# Side-chain replacements in a minibinder against an FeS cluster biogenesis protein

The starting design was a 65-residue minibinder whose two helices lay against an FeS cluster biogenesis domain-containing protein from Bacteroidota, possibly one domain of a longer chain. All structures and outcomes here came from computed predictions, and no affinity was measured.

Target sequence: MKITPEASAELEKILRESEKEGAGIRIFSTRGCCGPSIQMDIAPQPGSEDTIITIGNIDFFIEKSLVSTLSSVTLDYGTNGFKLNGLVSPGKCCN

Starting design: QQQQQQAALNAAFYRAMLRAYRDLQRAARRGKGSSEKLRRKLKFFEKRLKKMERFLEEQALQQQQ

On the binder's first helix, Leu9 and Phe13 rested on a largely nonpolar target surface that included Met40 and Phe82, while Gln5, Gln6 and Asn10 hydrogen-bonded to the target backbone. The second helix laid Phe44 and Phe45 against the target helix bearing Ile14 and Glu17, and Phe55 against the target loop around Asn80. Salt bridges lined the margin. Each design was built on, and compared with, the best so far, termed the incumbent.

## The first helix and the target's strands

Replacing binder asparagine 10 with serine and alanine 12 with glutamate lowered predicted affinity. Asn10 had packed against target Gly81 and Phe82 and hydrogen-bonded to the Phe82 backbone. The shorter serine only grazed this region, probably lacking the reach for that bond. Glu12 retained the alanine's contact with target Gln39.

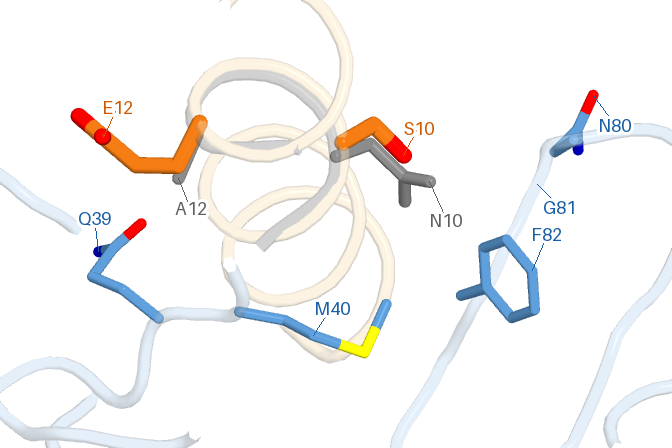
Binder asparagine 10 to serine and alanine 12 to glutamate near target Gln39 and Phe82, with old side chains gray, new ones orange and target residues blue. Here and below, any dashes link polar atoms that lie close in one sampled model; the text follows the consensus of the predictions, so the two can differ.

With asparagine 10 changed to phenylalanine and phenylalanine 13 to leucine, predicted affinity was much lower. Binder Phe10 touched target Phe82 and Lys83 but had no polar side chain for the hydrogen bond. Leu13 kept a backbone bond to target Met40 yet lost packing against Leu11, Ile14, Ile25, Met40 and Asp41, suggesting that it underfilled the site.

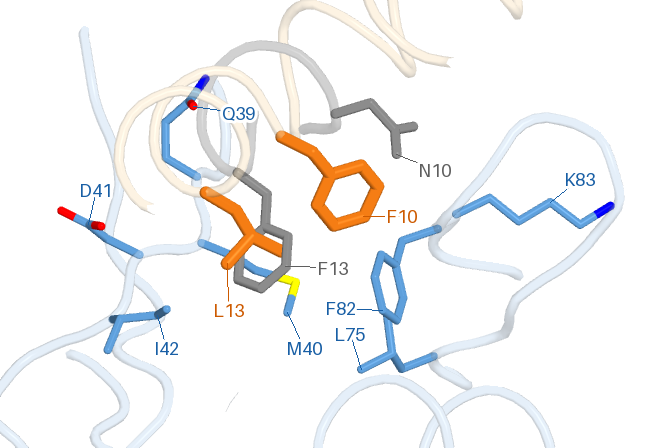
Binder asparagine 10 to phenylalanine and phenylalanine 13 to leucine, with target Met40, Ile42, Phe82 and Lys83.

A design combining leucine 9 to tyrosine, asparagine 10 to glycine and glutamine 59 to isoleucine had far lower predicted affinity. No reliable binding pose emerged. Tyrosine may have crowded the binder's Leu9 site against target Met40 and Leu84, and glycine both removes a side chain and tends to destabilize helices.

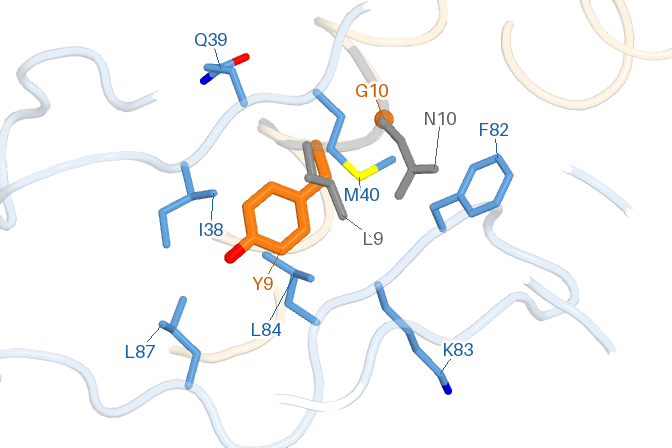
Binder leucine 9 to tyrosine and asparagine 10 to glycine, with target Met40, Phe82 and Leu84.

Predicted affinity was also far lower for alanine 16 to arginine, aspartate 23 to asparagine and phenylalanine 45 to leucine. The binder could not be placed with confidence. Its small Ala16 had fitted against target Asp41 and Ile42, where arginine may have lacked room, while Asn23 removed the charge that had paired with target Lys20.

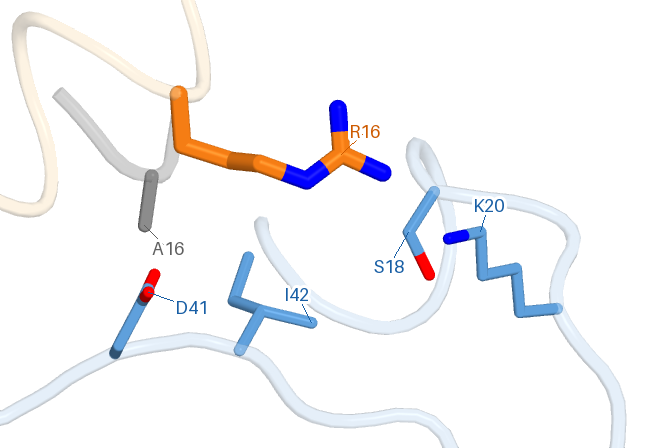
Binder alanine 16 to arginine, with target Lys20, Asp41 and Ile42.

Glutamine 5 to asparagine, phenylalanine 13 to tyrosine and phenylalanine 44 to leucine together gave lower predicted affinity. Binder Asn5 lost the hydrogen bond to target Ile38, and Leu44 no longer reached target Lys13 or Ile14. Tyr13 kept some packing but lost target Ile25, Asp41 and Ile42 and the backbone bond to Met40. Its hydroxyl may have suited this nonpolar site poorly.

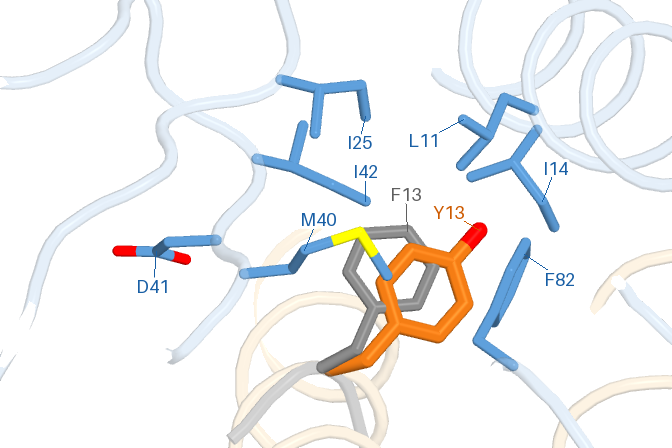
Binder phenylalanine 13 to tyrosine among target Leu11, Ile14, Ile25, Met40 and Phe82.

## The target's loops and adjoining surfaces

Changing glutamine 5 to methionine, methionine 17 to leucine and phenylalanine 55 to asparagine left predicted affinity essentially unchanged. Binder Met5 gave up target Ile38 and lay against Leu87 and Ser89, while Leu17 preserved contact with target Ile14. Asn55 exchanged some loop packing for a hydrogen bond to the target Thr79 backbone, so gains and losses may have balanced. The starting design remained the incumbent.

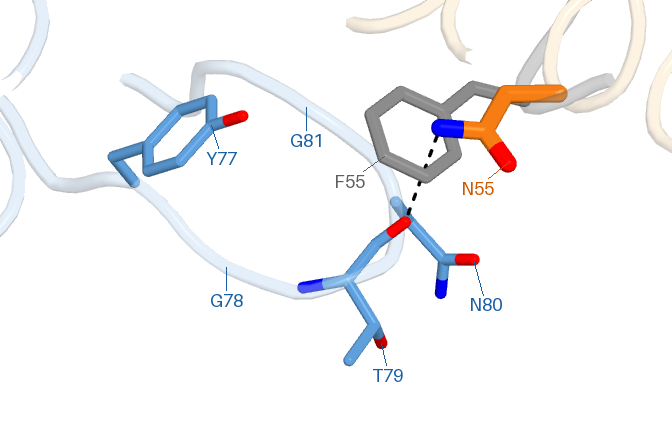
Binder phenylalanine 55 to asparagine beside target Thr79, Asn80 and Gly81.

Predicted affinity was higher with glutamine 1 to serine, lysine 37 to arginine and lysine 41 to arginine, and this design became the incumbent. Binder Arg41 kept the salt bridges to target Glu17 and Glu19 and added packing against Glu17, plausibly through its broad guanidinium group. Neither Ser1 nor Arg37 held a steady contact, although Lys37 had paired with target Glu19, so the contacts explained the gain only partly.

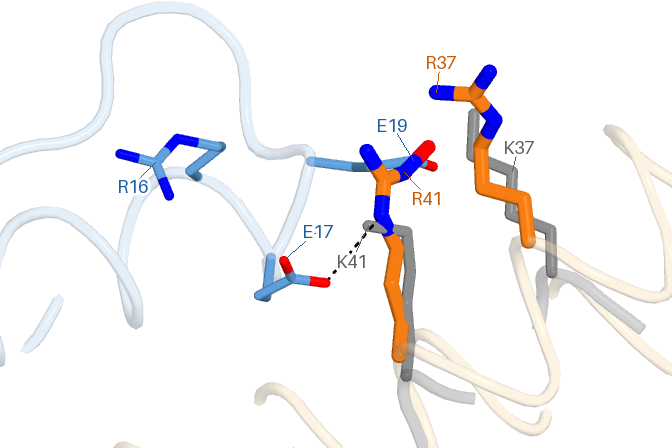
Binder lysines 37 and 41 to arginine, with target Glu17 and Glu19.

Introducing tryptophan for both glutamine 5 and leucine 9, with asparagine 10 to valine, made predicted affinity much lower. Binder Trp9 reached target Ile27 but left Phe82 and Lys83, and the original backbone-directed hydrogen bonds of binder positions 5, 6 and 10 disappeared. New bonds formed, including one from binder Gln6 to target Leu84, suggesting that the bulky rings had shifted the helix.

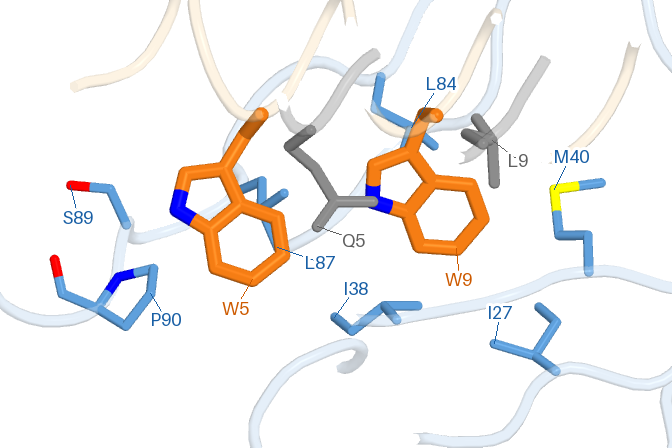
Binder glutamine 5 and leucine 9 to tryptophan, with target Ile27, Ile38, Met40 and Leu87.

The combination of alanine 12 to serine, methionine 17 to leucine and alanine 20 to glutamate had higher predicted affinity and was carried forward. Binder Ser12 added a hydrogen bond to the target Met40 backbone. Glu20 formed a salt bridge with target Lys20 and packed on Ile42, where alanine had offered almost nothing. Leu17 still touched target Ile14. The new polar contacts probably outweighed some packing lost by binder Leu9 and Phe13.

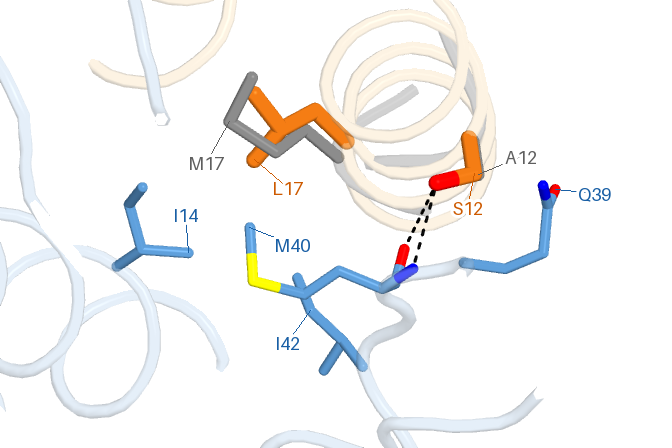
Binder alanine 12 to serine and methionine 17 to leucine, with target Ile14, Gln39 and Met40.

## The target helix and neighboring sites

Arginine 19 to glutamine, glutamate 20 to asparagine and phenylalanine 45 to leucine resulted in lower predicted affinity. The neutral amides lost the salt bridges to target Asp41 and Lys20, respectively. Binder Leu45 scarcely reached target Glu17, whereas the ring had rested on Glu17 and Ser18. Lost charge pairing and reduced packing could both have contributed.

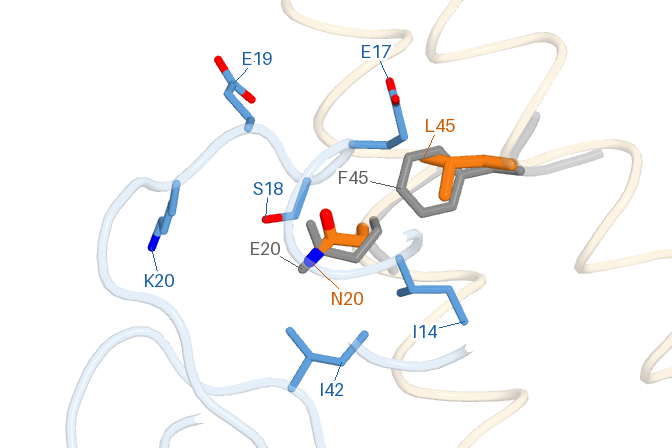
Binder glutamate 20 to asparagine and phenylalanine 45 to leucine, with target Glu17, Ser18, Lys20 and Ile42.

For phenylalanine 13 to arginine with phenylalanine 44 to leucine, predicted affinity was far lower. Prediction yielded no dependable pose. Arginine would have brought a charge among target Leu11, Ile14, Met40 and Phe82, a likely penalty given the cost of removing water from a charged group.

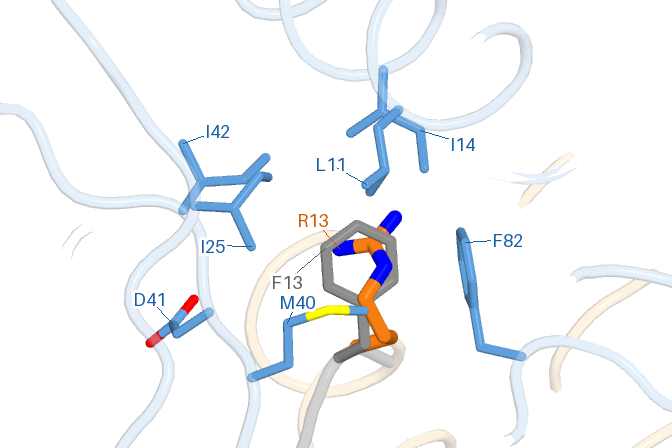
Binder phenylalanine 13 to arginine, with target Leu11, Ile14, Met40 and Phe82.

A design with glutamine 6 to aspartate and both phenylalanines 44 and 45 to leucine showed lower predicted affinity. Binder Asp6 bonded to the target backbone at Leu84 instead of Asn80 and Phe82. The leucines retained only target Glu17, losing Lys13, Ile14 and Ser18. Binder Arg48 gained contacts with that helix, but apparently did not compensate.

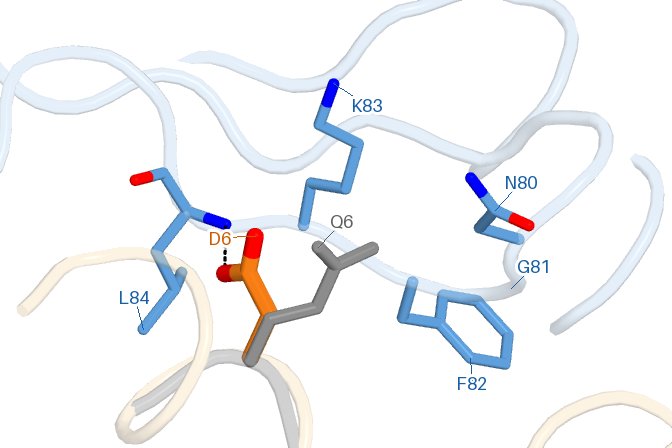
Binder glutamine 6 to aspartate, with target Asn80, Phe82, Lys83 and Leu84.

## The periphery and its links to the interface

Leucine 24 to isoleucine and glutamine 59 to leucine yielded higher predicted affinity, making this design the incumbent. Binder position 24 had no persistent target contact before or after, and Leu59 merely brushed target Asn80, whose backbone Gln59 had hydrogen-bonded. The contacts did not account for the improvement.

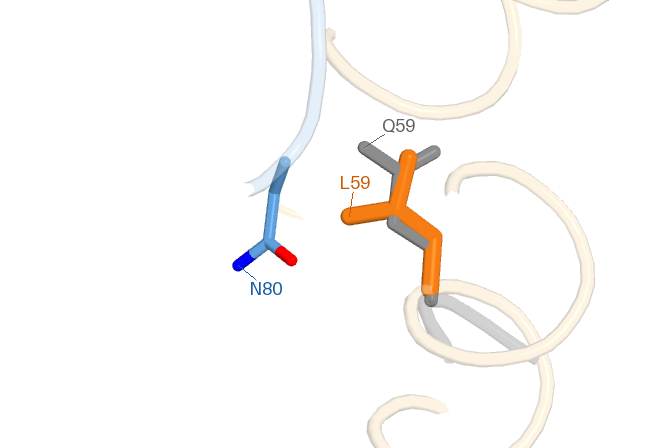
Binder glutamine 59 to leucine beside target Asn80.

After aspartate 23 was changed to glutamate, serine 35 to proline and glutamine 63 to leucine, predicted affinity was again higher, and all three replacements were retained. Binder Glu23 maintained the salt bridge to target Lys20, while the other positions stayed clear of the target. Glutamate favors helices more than aspartate does, and proline can suit a helix's start, so the benefit may have arisen within the binder.

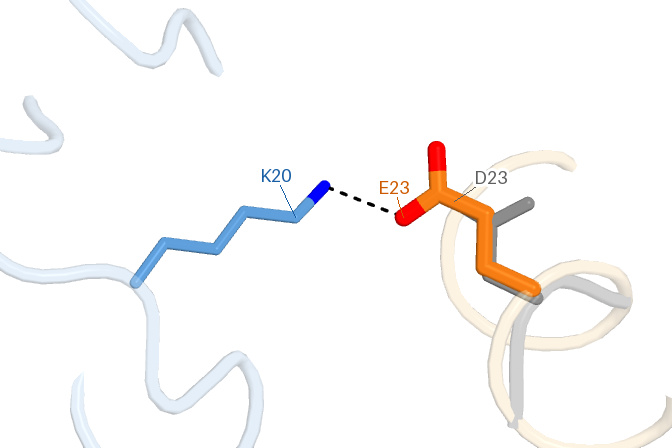
Binder aspartate 23 to glutamate beside target Lys20.

Lysine 32 to glutamate, glutamate 36 to lysine and leucine 49 to isoleucine produced much lower predicted affinity. The complex had no trustworthy pose, although none of the original residues had steadily touched the target. Interface contacts offered no explanation, but the charge reversals or the branched isoleucine may have disturbed the binder's fold.

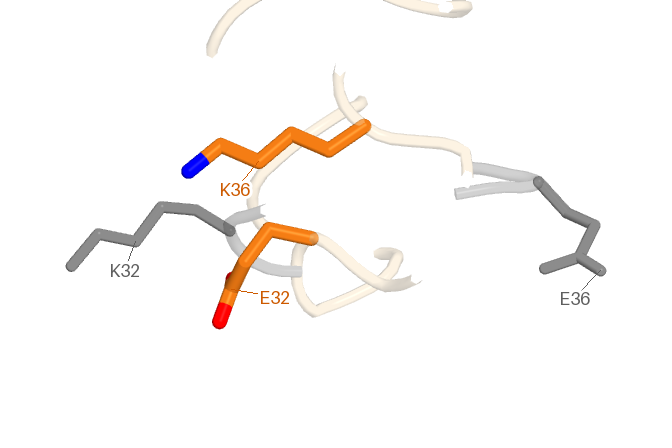
Binder lysine 32 to glutamate and glutamate 36 to lysine, laid onto the incumbent's pose, with no target residue close enough to draw.

Predicted affinity was far lower with glutamate 20 to lysine, arginine 48 to glutamate and phenylalanine 55 to tyrosine. This design also lacked a credible pose. Binder Glu20 and Arg48 had paired with target Lys20 and Glu10, respectively, so the reversals would probably have turned those attractions into repulsions.

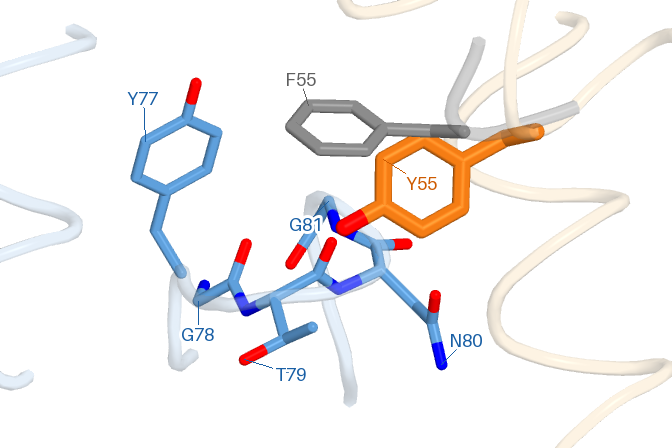
Binder phenylalanine 55 to tyrosine, laid onto the incumbent's pose, with the target segment from Tyr77 to Gly81.

Combining asparagine 10 to glutamine, arginine 19 to glutamate and phenylalanine 55 to tyrosine led to lower predicted affinity. Binder Gln10 bonded to the target Asn80 backbone and abandoned Gly81 and Phe82, suggesting that side-chain length mattered. Glu19 lost the arginine's links to target Asp41 and Ile42. Tyr55 gained a hydrogen bond to target Thr79 but no longer packed on Tyr77.

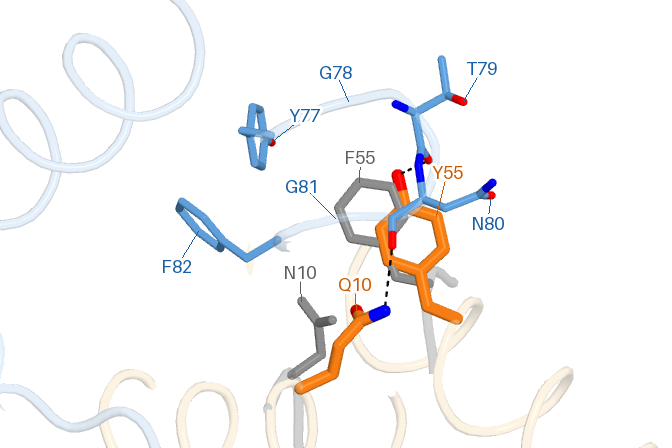
Binder asparagine 10 to glutamine and phenylalanine 55 to tyrosine, with target Tyr77, Thr79, Asn80 and Phe82.

With glutamine 2 to histidine, arginine 19 to asparagine and glutamate 58 to aspartate, predicted affinity was about the same, and the incumbent stood. Binder His2 gained contact with target Pro90, Asn19 lost the bonds to target Asp41 and Ile42, and position 58 still only skimmed target Asn80. Either the Arg19 salt bridge contributed little or another replacement offset its loss.

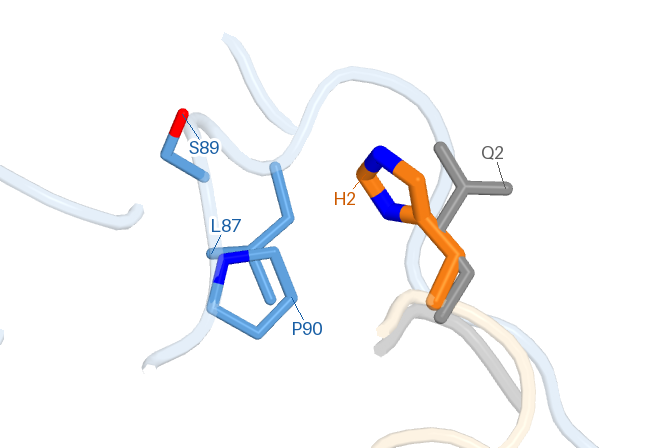
Binder glutamine 2 to histidine, with target Leu87, Ser89 and Pro90.

## The whole interface

The best design was the incumbent established by adding Glu23, Pro35 and Leu63. It also carried Ser1, Ser12, Leu17, Glu20, Ile24, Arg37, Arg41 and Leu59 from earlier replacements. Its predicted affinity was far higher than that of the starting design, and its interface was modelled with confidence.

Final design: SQQQQQAALNASFYRALLREYREIQRAARRGKGSPERLRRRLKFFEKRLKKMERFLEELALQLQQ

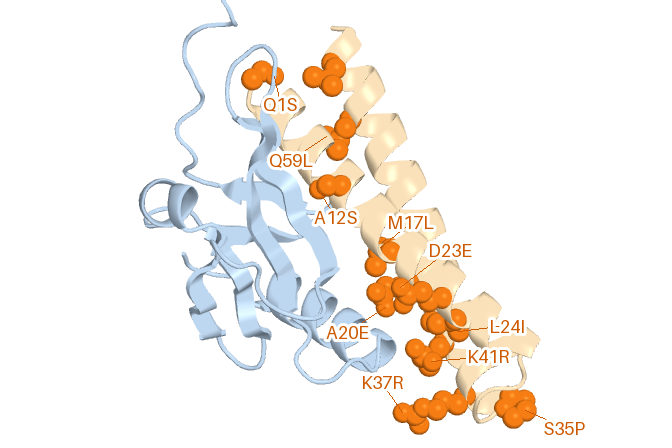
The final complex, with the target pale blue, the binder pale orange and side chains that differ from the start shown as orange spheres.

Because replacements were always combined, preferences at single positions remained inferences. At the center, the predictions favored binder Phe13 in the nonpolar site around target Ile14, Met40 and Phe82, a moderately sized aliphatic Leu9, and Asn10 bonded to the target Phe82 backbone. They also favored Gln6 against the target backbone, small residues at binder positions 12 and 16, with serine supplying a hydrogen bond at 12, and the rings of Phe44 and Phe45 against the target helix.

At the margin, the predictions favored complementary charges: acidic binder residues 20 and 23 facing target Lys20, arginines at 37 and 41 near target Glu17 and Glu19, and Arg48 facing target Glu10. Binder positions 5, 19 and 55 appeared more tolerant, each having changed in a design with similar predicted affinity. The predictions argued against large aromatics at binder position 9, smaller, more polar or charged residues at 13, any tested substitute for Asn10, leucine at 44 or 45, and reversal of the paired charges.